# Fitting a helical minibinder to a thiol-disulfide isomerase

The chemical problem at this site is a mixed surface. An exposed tryptophan and several other hydrophobic side chains sit among loops crowded with aspartate and glutamate. A binder has to cover the greasy parts while coping with the negative charge beside them.

The target is a thiol-disulfide isomerase from Candidatus Kinetoplastibacterium, possibly just one domain of it: MLLYPNKDKLLNKEKDCYLILCFCADWCNTCRQYKQKLSILSDQLKRHMFYWIDIEDNYEFIGDEDIINFPTLLVQIDKKTVFYGNIDSNIDHLSMVIKTISIDSNHIKTKLPNVWKMLEL

The starting design is a 66-residue minibinder: LPELTEAEAAEELKRLLEGQVDTTDPEALRRAAREGEAIRDRIGNDEAAKRRIQKRIDAFRRVRGV

Modelled complex:
Amino acid sequence: MLLYPNKDKLLNKEKDCYLILCFCADWCNTCRQYKQKLSILSDQLKRHMFYWIDIEDNYEFIGDEDIINFPTLLVQIDKKTVFYGNIDSNIDHLSMVIKTISIDSNHIKTKLPNVWKMLEL
Amino acid sequence: LPELTEAEAAEELKRLLEGQVDTTDPEALRRAAREGEAIRDRIGNDEAAKRRIQKRIDAFRRVRGV
């Protein structure tokens, strides 16, 4: 199920849960089309928590990062960033990213705030 | 013109960018971006907030090709 920061609080019950944030904008047509595909994928992947981050509604989630390309994806496993970047709007690309990452993937530094804590509030 | 907080500027920018802008008219898109920059400039003495607002305007310009 596609989750939203303003409606859906993150429940930290399982440490092996994948946290997936998609940064987009509602005024962007590509984003609106991608959101529909992302919602379908989120229903198929029950170990993954998918959050939709609209940069206009939830601008605080950007912190000091420069997110000017959409969609931009953040993947965290056990609060560690294992993927951060712009991705192709073809949903199969996201599926491949999810398939290839693990807790053992390299930790990536970002200028993003503590999104895990922000989602729990 | 009264000063805006970052939150007020963010809300005005949201309305502007999600409003009725003719996406087939490059001048309308450029005007929307310039109006966004005017909103940014109404933030008081908070350069970090201005930069955060500018990032959303930059994203708009990039996606719209203006």
């Amino acid at each position: 199920m596609l989750l939203y920061p303003n409606k859906d609080k993150l429940l930290n019950k399982e440490k092996d849960c994948y946290l997936i944030l998609c940064f987009c904008a509602d005024w962007c047509n590509t984003c609106r089309q991608y959101k529909q595909k992302l919602s379908i994928l989120s229903d198929q992947l029950k170990r993954h928590m998918f959050y939709w981050i609209d940069i206009e509604d939830n601008y605080e989630f950007i912190g000091d990062e420069d997110i000017i390309n959409f969609p931009t994806l953040l993947v965290q496993i056990d609060k560690k960033t294992v993927f951060y970047g712009n991705i192709d709007s073809n949903i199969d690309h996201l599926s491949m990213v999810i398939k290839t990452i693990s807790i053992d993937s390299n930790h990536i530094k970002t200028k993003l705030p503590n999104v895990w804590k922000m989602l729990e509030l | 013109l009264p000063e805006l907080t970052e939150a007020e500027a963010a809300e005005e920018l949201k309305r502007l960018l999600e409003g009725q802008v003719d996406t087939t008219d490059p001048e309308a898109l450029r005007r929307a971006a310039r109006e966004g920059e005017a909103i940014r400039d109404r933030i008081g003495n908070d350069e970090a907030a201005k930069r955060r607002i500018q990032k959303r305007i930059d994203a708009f310009r990039r996606v719209r090709g203006v």

The binder's first and third helices face the target's Trp27, the stretch from Asp54 to Tyr59, and the loop running through Asp64 to Phe70. Each candidate carries one mutation and is compared with the parent sequence, meaning the best design up to that point. Every structure here, and every gain, loss or tie, is a computational estimate rather than a measurement.

## E6S

The binder's Glu6, in helix 1, lies against the target's Tyr59. When E6S is introduced, predicted binding declines sharply. The candidate has no reliable pose. Serine may be too short to cover the ring as glutamate does.

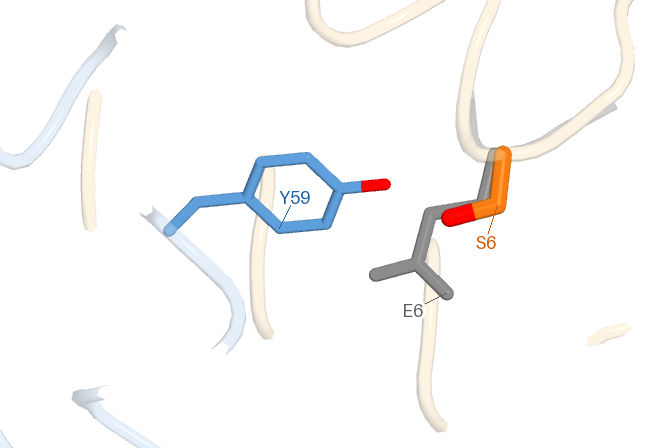
E6S overlaid on the earlier design's pose near Tyr59, with the old side chain in gray, the new one in orange and target residues in blue. These views use one predicted model apiece and draw its polar contacts as dashes; some don't hold up in repeat predictions, and the text doesn't count them.

## A7V

Next door, the binder's Ala7 only grazes the target's Tyr59. In the A7V variant, the modelled interaction is essentially preserved. Valine is just as marginal a contact, so the added bulk probably has little to press against. The parent sequence stays.

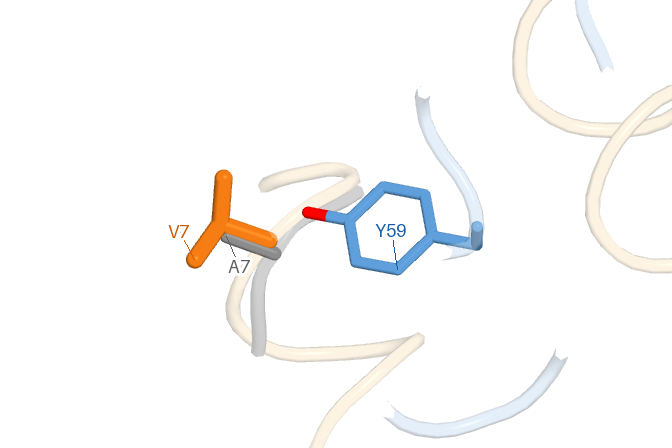
A7V beside the target's Tyr59.

## L17W

Leu17, further along helix 1, rests on the target's Trp27. Looking at L17W, the predicted verdict is strongly unfavorable. No dependable complex emerges. An indole may simply be too large for the space that leucine fills.

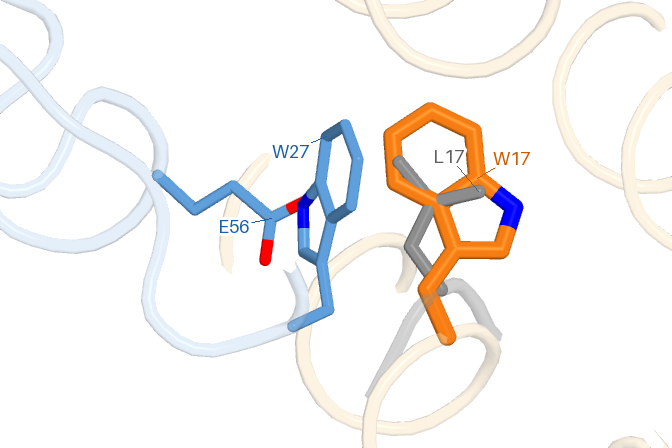
L17W with the target's Trp27 and Glu56.

## A10R

Ala10 in helix 1 packs against the target's Tyr59. The binder with A10R should bind far less avidly than the parent sequence. Its placement is uncertain. Arginine looks attractive near an acidic surface, but a spot that suits a methyl group may have no room for it.

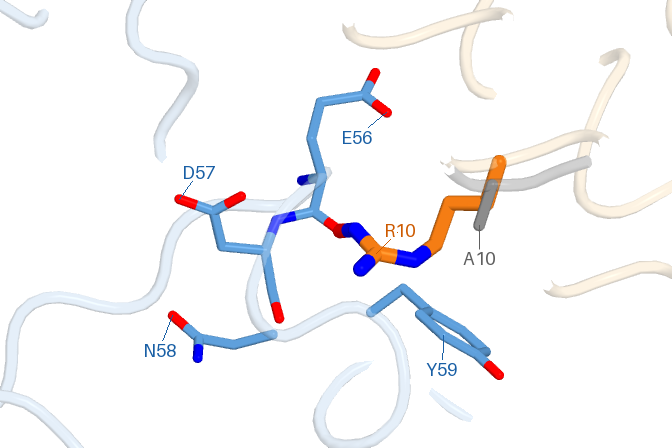
A10R near the target's Glu56, Asp57, Asn58 and Tyr59.

## K55N

The binder's Lys55, in helix 3, hydrogen-bonds to the backbone of the target's Asp64 and Glu65, leans on Glu65 and forms a salt bridge with Asp66. When K55N goes in, predicted binding declines, and the pose becomes unreliable. Asparagine probably lacks the reach and charge to hold this acidic loop.

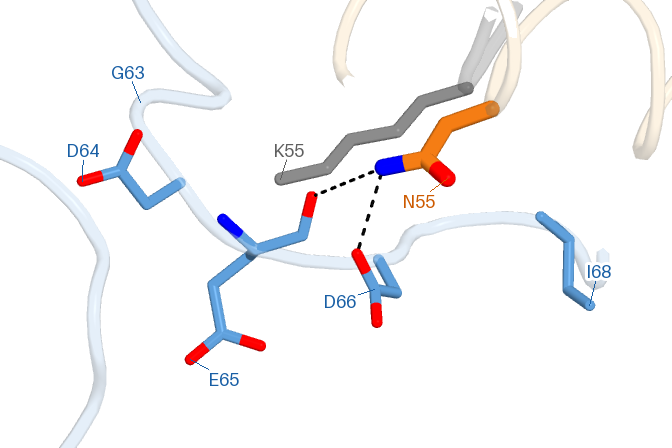
K55N by the target's loop, including Asp64, Glu65 and Asp66.

## E6V

This candidate puts valine in place of the binder's Glu6, which contacts the target's Tyr59. In the E6V variant, the computed interaction is greatly weakened, with no trustworthy pose. Since a polar and a hydrophobic replacement both lose, glutamate's length, charge or better fit in a helix may be what matters.

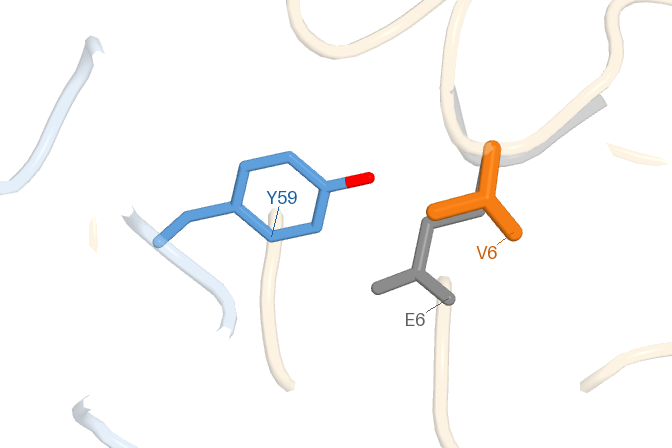
E6V overlaid on the earlier design's pose, with the target's Tyr59.

## K55Y

Here tyrosine replaces Lys55, the binder's link to the target's Asp64, Glu65 and Asp66. For K55Y, the predicted verdict is strongly unfavorable. The binder finds no well-defined position. As with asparagine, losing the flexible, positively charged side chain is a plausible cause.

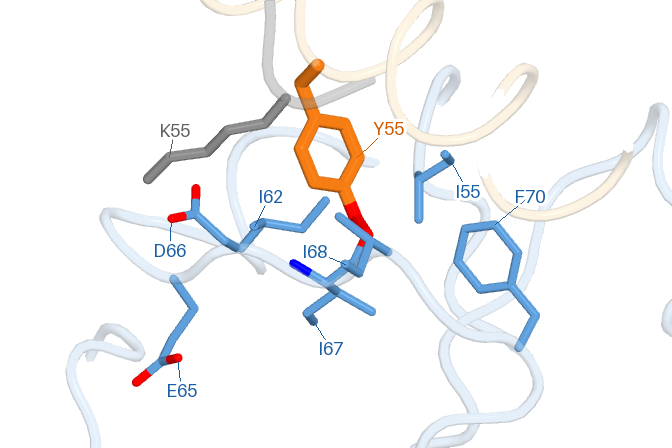
K55Y among target residues including Glu65, Asp66, Ile67 and Phe70.

## R64L

Arg64, at the end of the binder's helix 3, hydrogen-bonds to the backbone of the target's Trp27. The binder with R64L should bind far more avidly than the parent sequence.

Leucine gives up that bond and packs against Trp27 instead. Elsewhere, the binder's Ala59 loses touch with the target's Phe70, and its Arg62 loses a hydrogen bond to Asn69. Covering the tryptophan with a nonpolar side chain apparently outweighs these losses. R64L is carried forward.

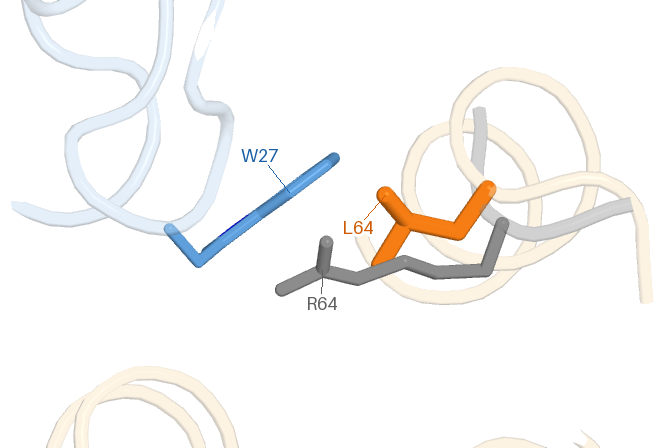
R64L against the target's Trp27.

## K55Y on the R64L background

In the new parent sequence, Lys55 still bonds to the backbone of the target's Asp64 and Glu65 and leans on Glu65. When K55Y is introduced here, predicted binding declines.

This time there is a pose to inspect: tyrosine lies on Glu65 and Asp66 without the backbone bonds. The binder's Arg52 gains a salt bridge to Asp64 and its Ala59 regains Phe70, but its Leu17 comes off Trp27. Packing seems a poor substitute for lysine's polar grip.

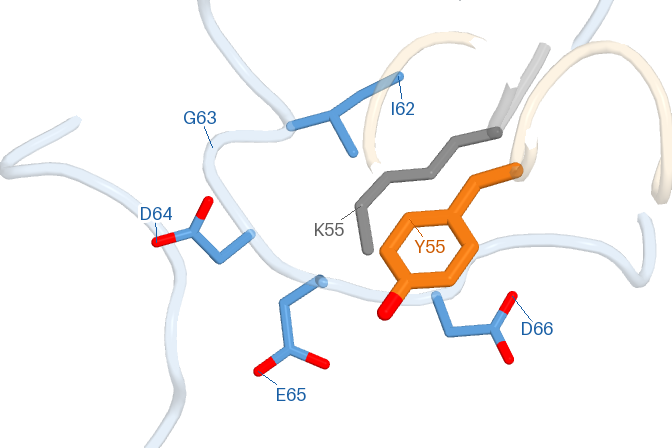
K55Y with the target's Ile62, Gly63, Asp64, Glu65 and Asp66.

## L13I

Leu13 in helix 1 only brushes the target's Glu56. In the L13I variant, the modelled interaction is weakened. Isoleucine makes the same faint contact, so the interface doesn't explain the drop. Its branching close to the backbone might disturb the binder's own helix.

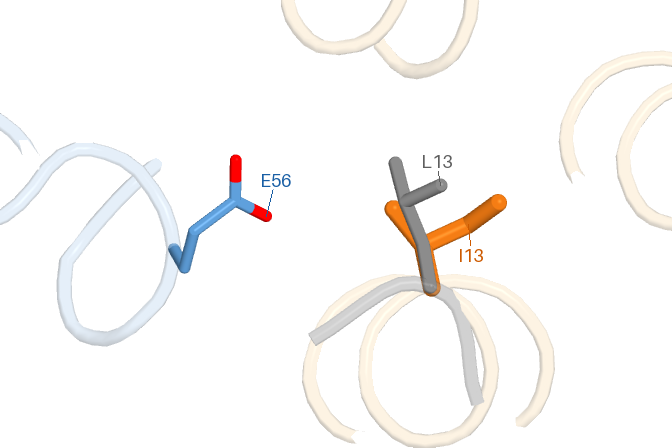
L13I near the target's Glu56.

## K14I

Lys14 in helix 1 lies along the target's Glu56 and forms a salt bridge with Asp57. Looking at K14I, the computed verdict is strongly unfavorable, and the pose is unresolved. Isoleucine cannot pair with a carboxylate, so it likely leaves these acids without a partner.

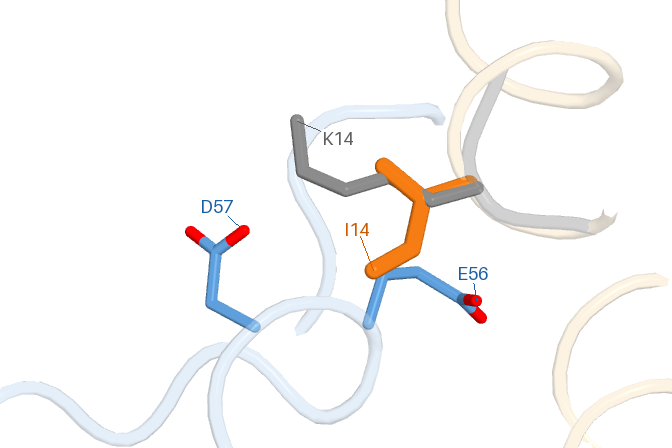
K14I overlaid on the earlier design's pose, with the target's Glu56 and Asp57.

## A59V

Ala59 in helix 3 now touches the target's Trp27 and Ile68. The binder with A59V should bind more avidly than the parent sequence.

Valine keeps Trp27 and trades Ile68 for Ile55, Ile67 and Phe70, apparently filling a hydrophobic hollow that alanine leaves partly empty. The binder's Arg56 and Arg62 also gain hydrogen bonds to the backbone of the target's Glu56 and Ile67, respectively. A59V joins R64L in the parent sequence.

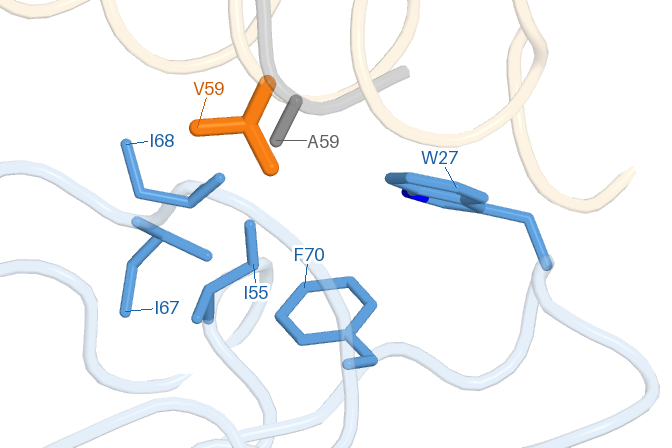
A59V among the target's Trp27, Ile55, Ile67, Ile68 and Phe70.

## L17Q

Glutamine now replaces the binder's Leu17, which sits on the target's Trp27. When L17Q is introduced, predicted binding falls steeply, and no convincing pose remains. Taken with L17W, this suggests that the position needs both nonpolar character and moderate size.

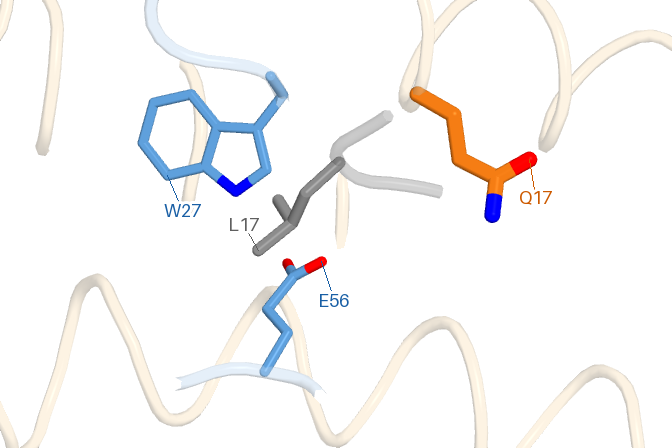
L17Q with the target's Trp27 and Glu56.

## E18R

Glu18 in helix 1 touches the target's Asp26 and Trp27, with its negative charge close to both Asp26 and Asp54. In the E18R variant, the computed interaction is about the same.

Arginine forms salt bridges with Asp54 and Asp57 but gives up the packing. The binder also gains hydrogen bonds from its Val21 backbone to Arg32 and from Lys55 to the Glu65 backbone, while its Val63 meets Cys28. The contacts don't explain the tie, though exposed salt bridges often add little. Glu18 stays.

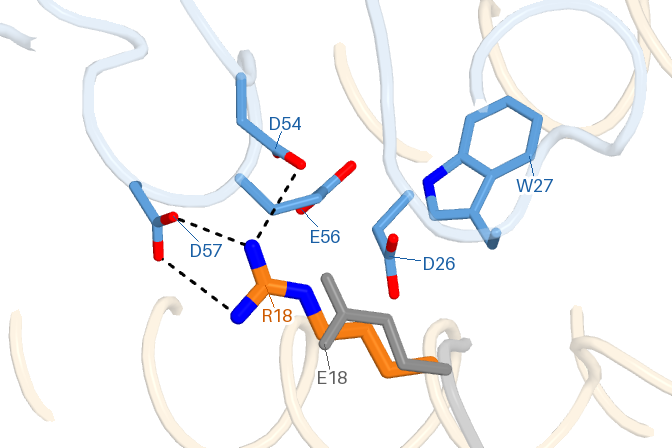
E18R near the target's Asp26, Trp27, Asp54, Glu56 and Asp57.

## E18Y

The same Glu18, beside the target's Asp26, Trp27 and Asp54, now becomes tyrosine. For E18Y, the predicted verdict is unfavorable.

The ring packs against Asp26, Trp27, Asp54 and Glu56, and the tyrosine hydrogen-bonds to Asp54 and the Asp26 backbone. These contacts don't account for the loss. One possibility is that shielding carboxylates from water costs more than the new bonds repay.

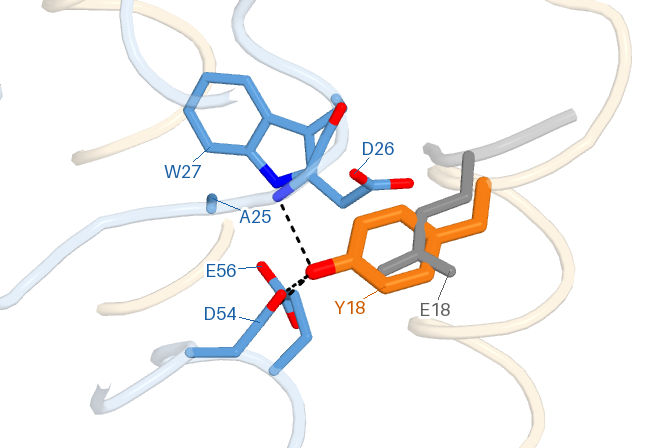
E18Y with the target's Ala25, Asp26, Trp27, Asp54 and Glu56.

## D22E

Asp22 sits in a binder loop and makes no lasting contact with the target. The binder with D22E should bind more avidly than the parent sequence.

Glutamate has no steady contact either. The binder's Lys55 gains a hydrogen bond to the Glu65 backbone, its Glu18 stops packing on Asp26 and Trp27, and its Arg56 loses the bond to the Glu56 backbone. The benefit is presumably indirect, perhaps through loop shape, and the contacts don't establish a cause. D22E is carried forward.

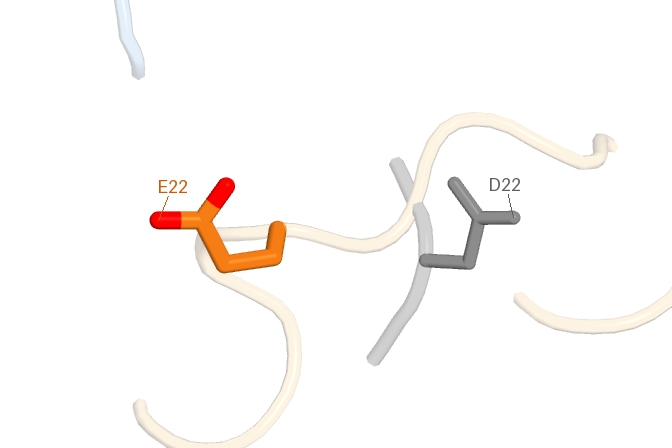
D22E with the old binder overlaid on the new pose and no target residue near enough to draw.

## E18L

In this parent sequence, the binder's Glu18 remains near the like charges of the target's Asp26 and Asp54. When E18L is introduced, predicted binding holds steady.

Leucine packs on Asp26 and Trp27. The binder's Val21 gains contact with Trp27 and a backbone hydrogen bond to Asn29, while Lys55 loses its bond to the Glu65 backbone. These shifts may cancel. With arginine also neutral and tyrosine worse, the repulsion here does not seem to limit binding. The parent sequence stays.

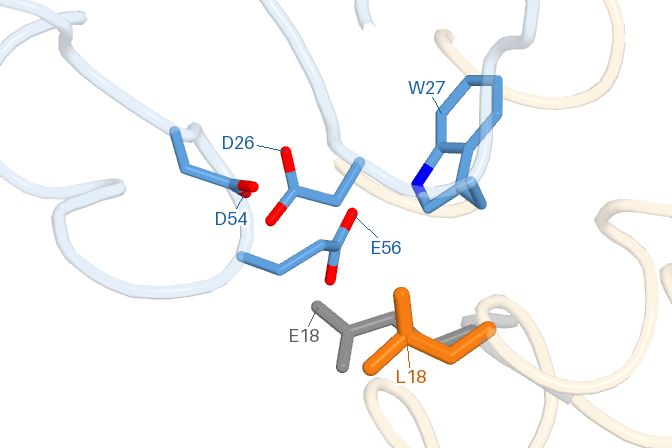
E18L near the target's Asp26, Trp27, Asp54 and Glu56.

## F60L

Phe60 in helix 3 packs against the target's Trp27. In the F60L variant, the modelled interaction is greatly weakened, and the binder cannot be placed reliably. Leucine is still hydrophobic, so the size or flat aromatic face of phenylalanine probably matters.

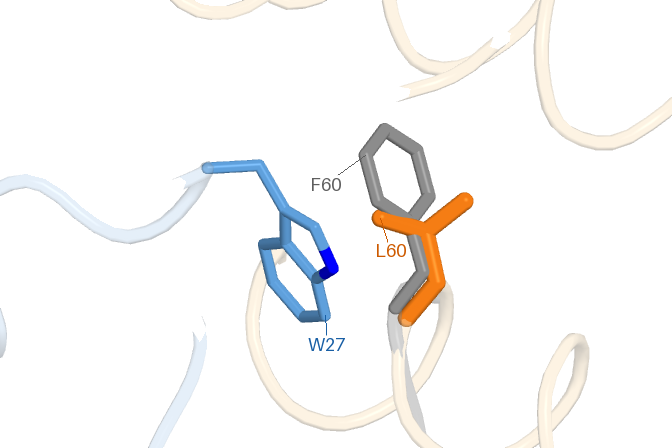
F60L beside the target's Trp27.

## What this target wants from a binder

The best design combines R64L, A59V and D22E: LPELTEAEAAEELKRLLEGQVETTDPEALRRAAREGEAIRDRIGNDEAAKRRIQKRIDVFRRVLGV

It has a confidently modelled interface and is predicted to bind far better than the start.

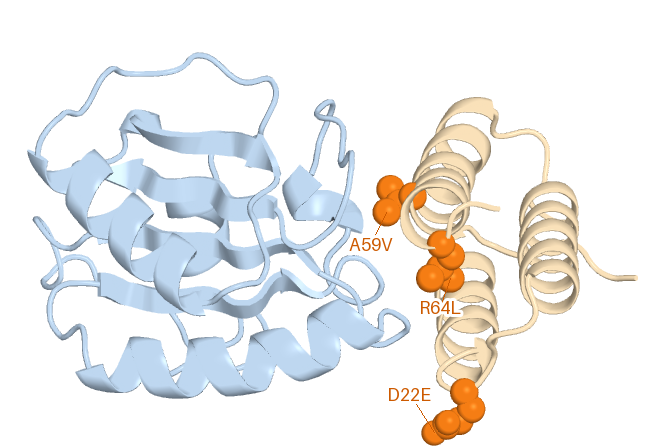
The final complex, with the target in pale blue, the binder in pale orange and the side chains that differ from the start as orange spheres.

Above all, the predictions favor a well-fitted hydrophobic cover for the target's Trp27, supplied by the binder's Leu17, Val59, Phe60, Val63 and Leu64. They favor leucine at 17 and 64, an aromatic ring at 60, and at 59 a valine that also reaches the target's Ile55, Ile67 and Phe70.

Around that core, they favor long, positive side chains. The binder's Lys14 pairs with Asp57, and its Lys55 bonds to the backbone of Gly63 and Glu65 in the final model. Its Arg56 and Arg62 pair with Glu56 and Asp66, though neither is tested by mutation.

The predictions argue against replacing either lysine with a neutral residue, putting a bulky or polar side chain at 17, or placing tyrosine at 18. They also favor keeping Glu6, Ala10 and Leu13 and using glutamate at 22, although none is a notable contact in the final model. Extra contacts alone are a poor guide, since none of the mutations at position 18 improves predicted binding.